The target is CsgC, a bacterial curli assembly protein. Its site is a patch of strands and adjoining loops, and the binder is a 116-residue nanobody.

Target sequence: MHTLLLLAALSNQITFTTTQQGDIYTVIPQVTLNEPCVCQVQILSVRDGVGGQSHTQQKQTLSLPANQPIELSRLSVNISSEDSVKIIVTVSDGQSLHLSQQWPPSAQ

Starting nanobody: EVQLVESGGGLVQPGRSLTLSCAASGFKVSDYAMGWYRQAPGKQRELVAAIVDDAEVYADSVKGRFTISRDNAKNSIYLQMNSLRPEDTALYYCAALDGDIPEWYWGQGTQVTVSS

In silico complex, binder last:
Amino acid sequence: MHTLLLLAALSNQITFTTTQQGDIYTVIPQVTLNEPCVCQVQILSVRDGVGGQSHTQQKQTLSLPANQPIELSRLSVNISSEDSVKIIVTVSDGQSLHLSQQWPPSAQ
Amino acid sequence: EVQLVESGGGLVQPGRSLTLSCAASGFKVSDYAMGWYRQAPGKQRELVAAIVDDAEVYADSVKGRFTISRDNAKNSIYLQMNSLRPEDTALYYCAALDGDIPEWYWGQGTQVTVSS
């Protein structure tokens, strides 16, 4: 356990904290890096609903420190039974670092 | 034409200080993410320090010893390097990243050598 937790803390990863009240979801993407970066962060929200598909996109360049989770955004979305929402977060330094993760997570 | 010109490198003894300068032309340093990277022989290039708007970030190995700064009037960034160690020996690059295009601009580098 201890060794696995240390390895996980050193991994580059995007994670999400999610809370729900009724149909309203609060989704907080976070990134943990093992080295600092100047990174471009993109958050793409895709909604599929009765009237079709819609997209929103946020893009920002950030200086991100290493070895701690950094909150990238705080999103409130209303998801009714007739809609679905996917949030795709990418973090890239335009060099060797490229991370991508989706919410909700893919089935195992 | 985007240009970044570094200066201020040299040979110094351990424990001493240097200030690196990077003069930019073809863009405003206030509009770009700006940083200092370094590469020692046989190693990968690593981020040393960066400034994006008002947020600064530092590599753990230089935190507390190096300080990045930006002077918009001179269209320049600086790296104050204090308490230099032999492992700081590297070619130091000024770098800029356009927020709209994921393409880095690099200077030619200035050599810092820390040796007895």
């Amino acid at each position: 356990m201890h060794t696995l937790l240390l390895l996980a803390a050193l991994s580059n990863q995007i994670t999400f904290t999610t809370t729900q009240q009724g149909d309203i979801y609060t989704v907080i993407p976070q990134v943990t890096l093992n080295e600092p970066c100047v990174c471009q962060v993109q958050i793409l929200s895709v909604r599929d609903g009765v009237g079709g598909q819609s997209h929103t996109q946020q893009k920002q360049t950030l200086s991100l420190p290493a070895n701690q989770p950094i909150e990238l955004s705080r999103l409130s979305v209303n998801i009714s039974s007739e809609d679905s929402v996917k949030i795709i977060v990418t973090v890239s330094d335009g060099q060797s670092l490229h991370l991508s993760q989706q919410w909700p997570p893919s089935a195992q | 034409e985007v240009q970044l010109v570094e200066s201020g490198g040299g040979l110094v003894q351990p424990g001493r200080s240097l200030t690196l300068s990077c003069a930019a032309s073809g863009f405003k340093v206030s509009d770009y993410a700006m940083g200092w990277y370094r590469q020692a022989p046989g190693k990968q290039r690593e981020l040393v320090a960066a400034i994006v708007d008002d947020a600064e970030v530092y590599a753990d190995s230089v935190k507390g010893r190096f300080t990045i700064s930006r002077d918009n009037a001179k269209n320049s960034i600086y790296l104050q390097m204090n308490s230099l160690r032999p492992e700081d020996t590297a070619l130091y690059y000024c770098a800029a990243l356009d927020g709209d295009i994921p393409e880095w601009y690099w200077g030619q580098g200035t050599q810092v050598t820390v040796s007895s």

Residues are numbered sequentially along each chain, not by an antibody scheme, and all edits are in the binder. Every structure and every effect on binding comes from computation, not experiment. Each variant is built on and compared with the working design, the best so far.

## Variant 1

Val52 in CDR2 rests against target Val38, Thr61, Leu62 and Ser63. Trp104 in CDR3 touches target Val38 and Gln95 and hydrogen-bonds to the Asp93 backbone. Say we engineer in Val52Ile and Trp104Phe. Gain, loss, or no real change in predicted binding?

Result: A large loss. No reliable pose emerges, and this pair alone cannot show which edit is responsible.

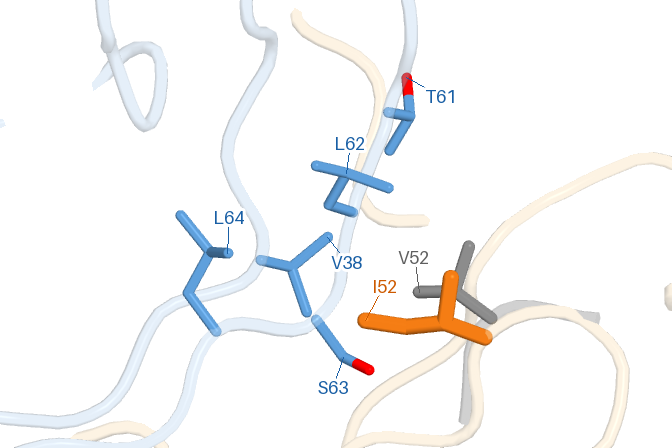
Val52Ile overlaid on the earlier pose beside target Val38 and Thr61 to Leu64, with the old side chain gray, the new one orange and target residues blue. Throughout, dashed lines are the polar contacts of just the one model drawn; the text goes by what most predictions agree on, which may be fewer bonds.

## Variant 2

Ala55 in CDR2 makes a backbone hydrogen bond to target Ser63. Would Ala55Asn be predicted to bind less well than the working design?

Result: No, it is predicted to bind better, and Ala55Asn is carried forward. Asn55 makes the same bond, so contacts do not explain the gain. Asparagine often suits tight turns and may steady this loop.

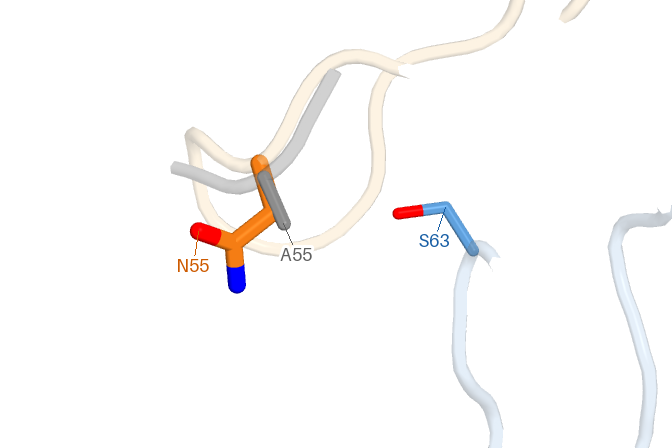
Ala55Asn beside target Ser63.

## Variant 3

Asn55 now holds that backbone bond to target Ser63. Is Asn55Thr a predicted gain-of-affinity edit?

Result: No, it sharply reduces computed affinity, and the binder's placement becomes uncertain. Threonine branches close to the backbone and may resist a loop shape that alanine and asparagine allow.

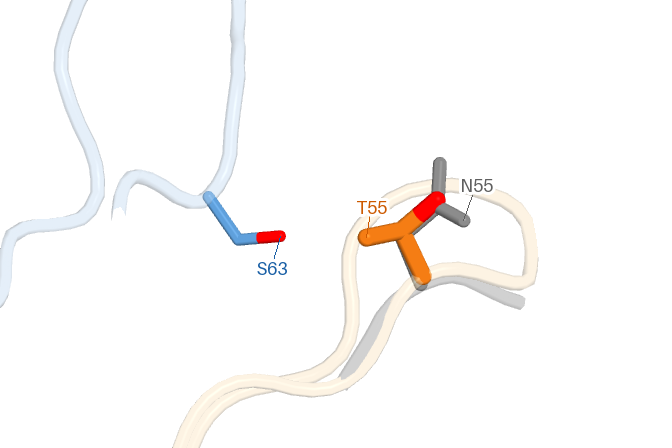
Asn55Thr beside target Ser63.

## Variant 4

Trp104 lies against target Val38, Gly94 and Gln95 and bonds to the Asp93 backbone. Does Trp104Phe alone make the modelled binder stickier?

Result: No, far less sticky, with no dependable pose. Phenylalanine is smaller and lacks tryptophan's ring NH, so it probably sacrifices both surface coverage and the hydrogen bond.

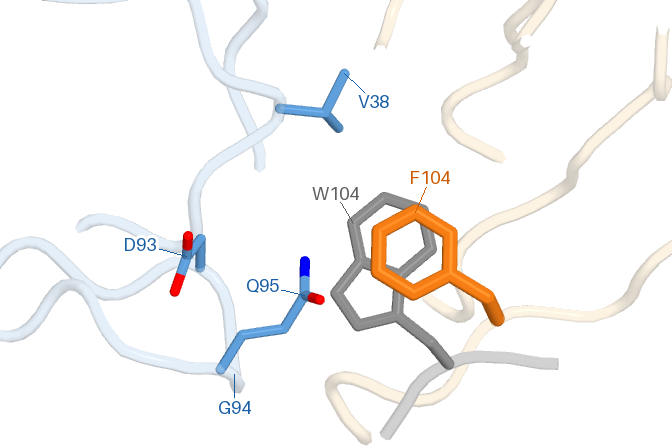
Trp104Phe with target Val38, Asp93, Gly94 and Gln95.

## Variant 5

Val57 in CDR2 touches target Ser63 and Pro65, while Asp98 in CDR3 makes a backbone hydrogen bond to target Gln40. Say we introduce Val57Asn and Asp98Asn. Gain, loss, or no real change?

Result: A large predicted loss. Asn98 keeps its bond, but Asn57 retains only Pro65. Binder Val52 also loses target Thr61 and Leu62, and binder Asn55 loses its bond to Ser63. This suggests that a polar residue at 57 unsettles CDR2, though neither edit is isolated.

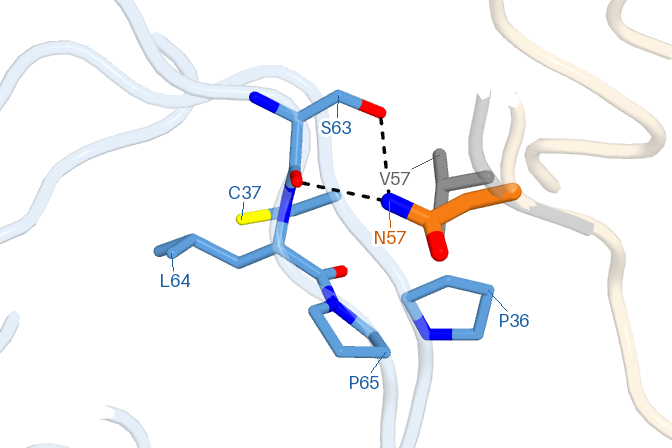
Val57Asn with target Pro36, Cys37 and Ser63 to Pro65.

## Variant 6

Val57 contacts target Ser63 and Pro65, while Pro102 in CDR3 only grazes target Gln40 and Gly94. Would Val57Leu with Pro102Lys be expected to bind less well?

Result: Yes, much less well, and the binder cannot be placed reliably. Leucine may fit poorly, or lysine may bring an unwelcome charge; the two effects cannot be separated.

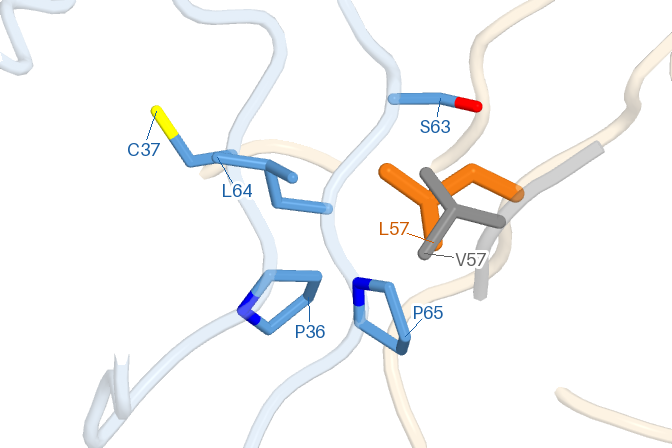
Val57Leu with target Pro36, Cys37 and Ser63 to Pro65.

## Variant 7

Trp104 covers target Val38, Gly94 and Gln95 while bonding to the Asp93 backbone. Does Trp104Tyr raise predicted affinity?

Result: No, it lowers it greatly, leaving no trustworthy pose. Tyrosine can donate a hydrogen bond yet fares poorly, as phenylalanine does, so tryptophan's broad double ring and the position of its donor probably matter.

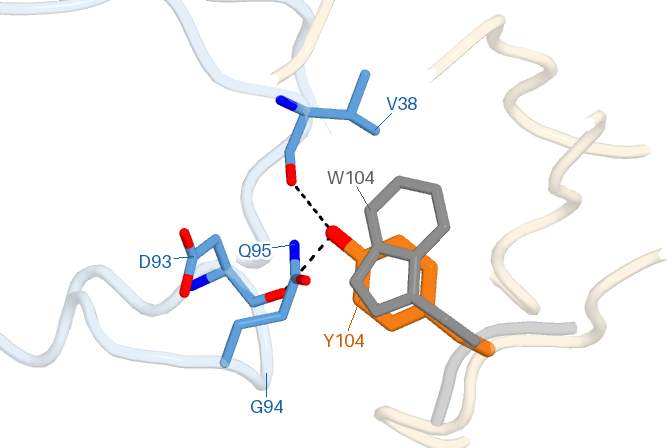
Trp104Tyr with target Val38, Asp93, Gly94 and Gln95.

## Variant 8

Ala50 in CDR2 brushes target Val38, and Gly99 in CDR3 makes a backbone hydrogen bond to target Gln40. Do Ala50Val and Gly99Leu make the modelled binder stickier?

Result: No, much less sticky, and its pose is unresolved. Both edits enlarge small residues near the target, so either might crowd the interface or distort a loop.

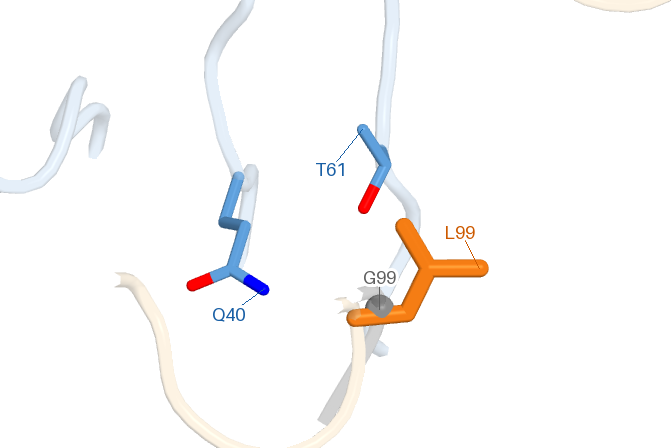
Gly99Leu overlaid on the earlier pose, with target Gln40 and Thr61.

## Variant 9

Ala50 has only slight contact with target Val38, as does Pro102 with target Gln40 and Gly94. Say we make Ala50Gly and Pro102Leu. Gain, loss, or no real change?

Result: A large predicted gain, and both edits are carried forward. Gly50 still only skims Val38, but Leu102 settles against target Gln40, Ser92, Asp93 and Gly94. Binder Tyr37 gains a hydrogen bond to target Gln95, and binder Leu97 reaches Val38. Leucine plausibly fills space that proline leaves open, although glycine may contribute by letting the binder shift.

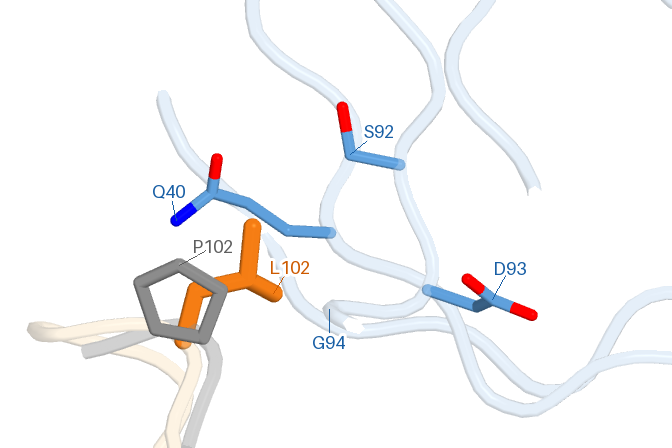
Pro102Leu with target Gln40, Ser92, Asp93 and Gly94.

## Variant 10

Gly99 bonds through its backbone to target Gln40. Is Gly99Glu a predicted gain-of-affinity edit?

Result: No, computed affinity falls steeply, with no convincing pose. The loop may need a backbone shape that glutamate adopts poorly, or lack room for a long, charged side chain.

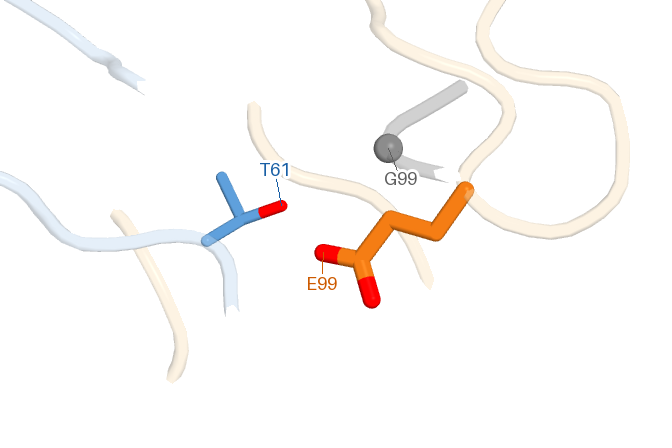
Gly99Glu beside target Thr61.

## Variant 11

Glu56 in CDR2 hardly reaches target Ser63, and Gly99 has its backbone bond to target Gln40. Would Glu56Arg with Gly99Asn be predicted to bind less well?

Result: No, about as well, and the working design stays unchanged. Arg56 remains peripheral. Asn99 keeps the backbone bond and adds a hydrogen bond to target Thr61, but binder Leu97 and Leu102 lose target Val38 and Ser92, respectively. These changes may cancel, and asparagine may be tolerated because it can adopt glycine-like backbone shapes.

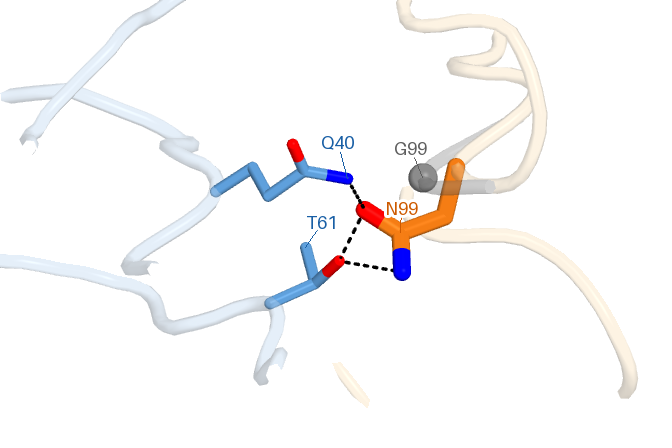
Gly99Asn with target Gln40 and Thr61.

## Variant 12

The working design still bonds to target Gln40 through the Gly99 backbone. Does Gly99Tyr make it stickier in the model?

Result: No, far less sticky, and its position is uncertain. A bulky ring probably suits this loop less well than glycine or compact asparagine.

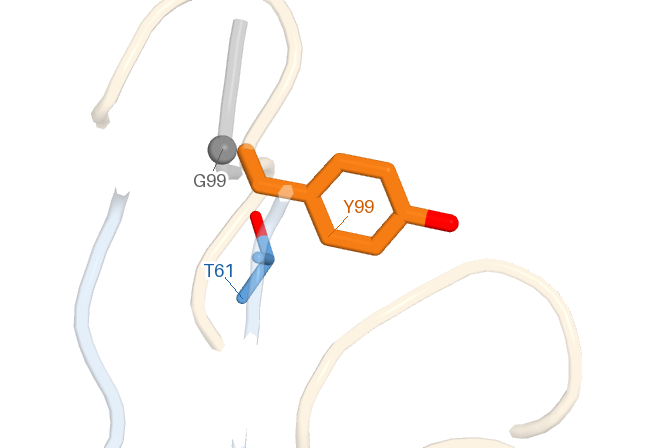
Gly99Tyr overlaid on the earlier pose, with target Thr61.

## Variant 13

Ala33 in CDR1 lightly touches target Val38 and Thr61. Say we engineer in Ala33Val. Gain, loss, or no real change?

Result: A large predicted loss. Val33 presses against Thr61, but binder Leu97 loses target Val38. The extra bulk may disturb neighbouring packing, costing more than the new contact provides.

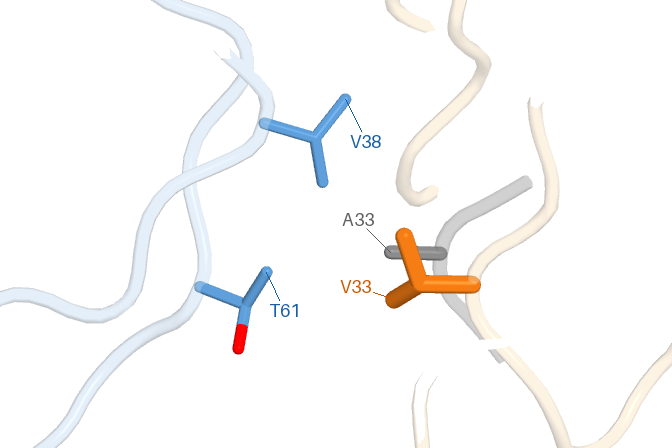
Ala33Val with target Val38 and Thr61.

## Variant 14

Tyr58 in CDR2 grazes target Pro36, while Leu102 spans target Gln40, Ser92, Asp93 and Gly94. Would Tyr58Ile with Leu102Asn be expected to bind less well?

Result: Yes, much less well. Ile58 stays marginal, and Asn102 touches and hydrogen-bonds only to Gln40. Target Gln95 trades its bond with binder Tyr37 for one with binder Arg45 and loses contact with Trp104. Binder Leu47 replaces Leu97 against target Val38. Reduced coverage at 102 is a likely cause, though Tyr58Ile may contribute.

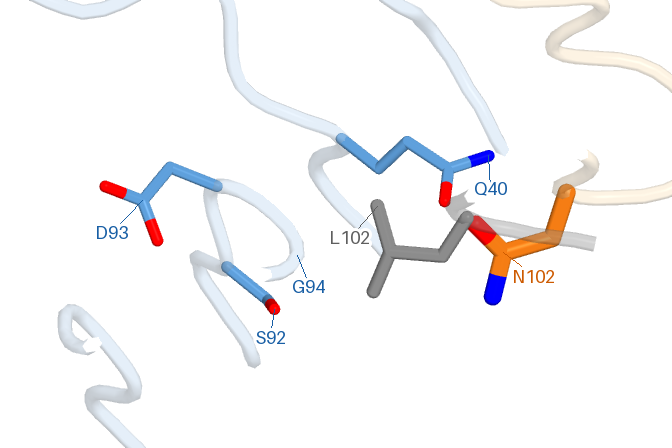
Leu102Asn with target Gln40, Ser92, Asp93 and Gly94.

## Variant 15

Ala33 sits just within reach of target Val38 and Thr61. Is Ala33Lys a predicted gain-of-affinity edit?

Result: No, it greatly reduces computed affinity, and no reliable pose is found. Together with the valine variant, this suggests little spare room at position 33.

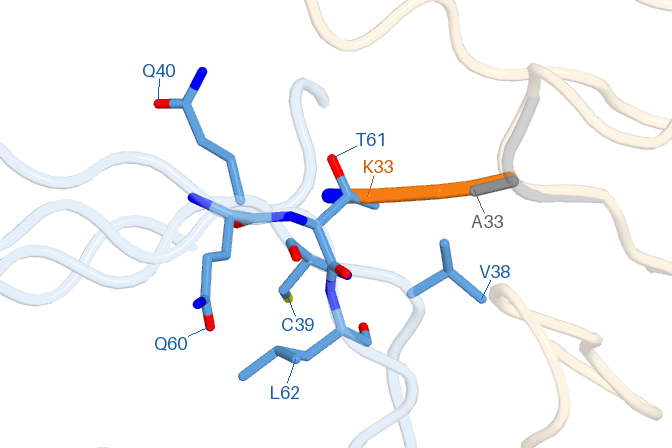
Ala33Lys overlaid on the earlier pose, with target Val38 to Gln40 and Gln60 to Leu62.

## Variant 16

Val57 now nestles against target Pro36, Ser63, Leu64 and Pro65, and Leu102 against target Gln40 and Ser92 to Gly94. Do Val57Ala and Leu102Asp make the modelled binder stickier?

Result: No, far less sticky. Ala57 keeps only Ser63, adding a backbone bond to it. Asp102 touches and hydrogen-bonds to Gln40 and forms a salt bridge with target Lys59. Binder Gly50 and Gly99 gain backbone bonds, binder Tyr37 and Asn55 lose their hydrogen bonds, and binder Leu47 replaces Leu97 against target Val38. The new polar contacts apparently cannot repay the lost packing, though neither edit is isolated.

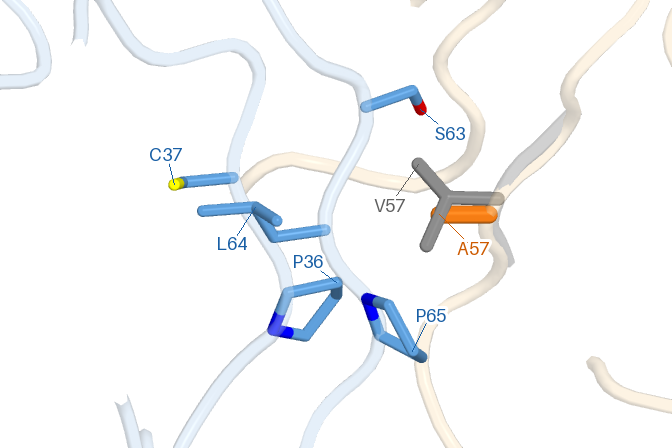
Val57Ala with target Pro36, Cys37 and Ser63 to Pro65.

## Variant 17

Asn55 and Gly99 make backbone hydrogen bonds to target Ser63 and Gln40, respectively. Say we introduce Asn55Phe and Gly99Ala. Gain, loss, or no real change?

Result: A large predicted loss, without a dependable pose. Each edit removes a residue well suited to turns, so either loop may lose its preferred shape.

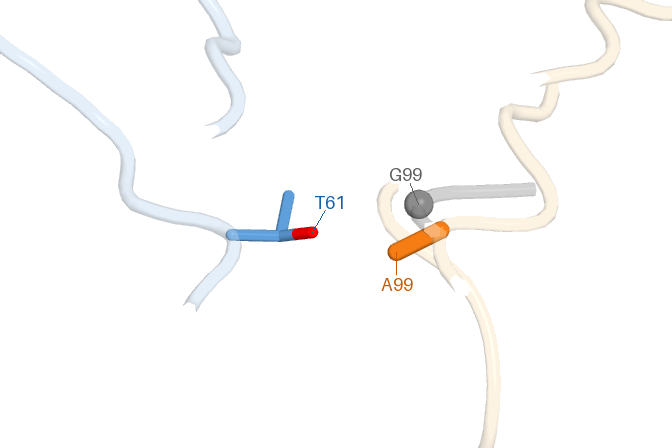
Gly99Ala overlaid on the earlier pose, with target Thr61.

## Which design ranks best?

Variant 9, carrying Ala50Gly, Ala55Asn and Pro102Leu, is predicted to bind far better than the start. Its modelled interface has moderate confidence.

Final sequence: EVQLVESGGGLVQPGRSLTLSCAASGFKVSDYAMGWYRQAPGKQRELVAGIVDDNEVYADSVKGRFTISRDNAKNSIYLQMNSLRPEDTALYYCAALDGDILEWYWGQGTQVTVSS

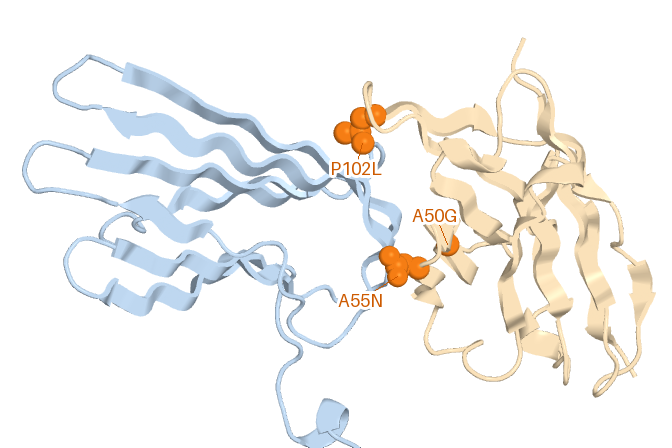
The final complex, with the target pale blue, the binder pale orange and side chains that differ from the start as orange spheres.

## What does this target want from a binder?

In CDR3, the predictions favor Trp104 against target Val38 and Gln95, bonded to the Asp93 backbone. They favor Leu102, introduced alongside Gly50, across target Gln40 and Ser92 to Gly94, with binder Leu97 meeting Val38. In CDR2, compact, nonpolar Val52 and Val57 cover the target from Thr61 to Pro65, although their replacements appear only in paired edits. The framework adds Tyr37 and Trp106 at target Gln95, Leu47 at target Pro36 and Cys37, and Asp60 at target Asn67.

Where the binder's backbone makes the bond, the predictions favor residues suited to turns: asparagine at 55, and glycine or perhaps asparagine at 99. Position 33 does best as small alanine. They disfavor smaller aromatics at 104, threonine at 55, long or bulky side chains at 33 and 99, and trading broad packing at 57 and 102 for polar contacts.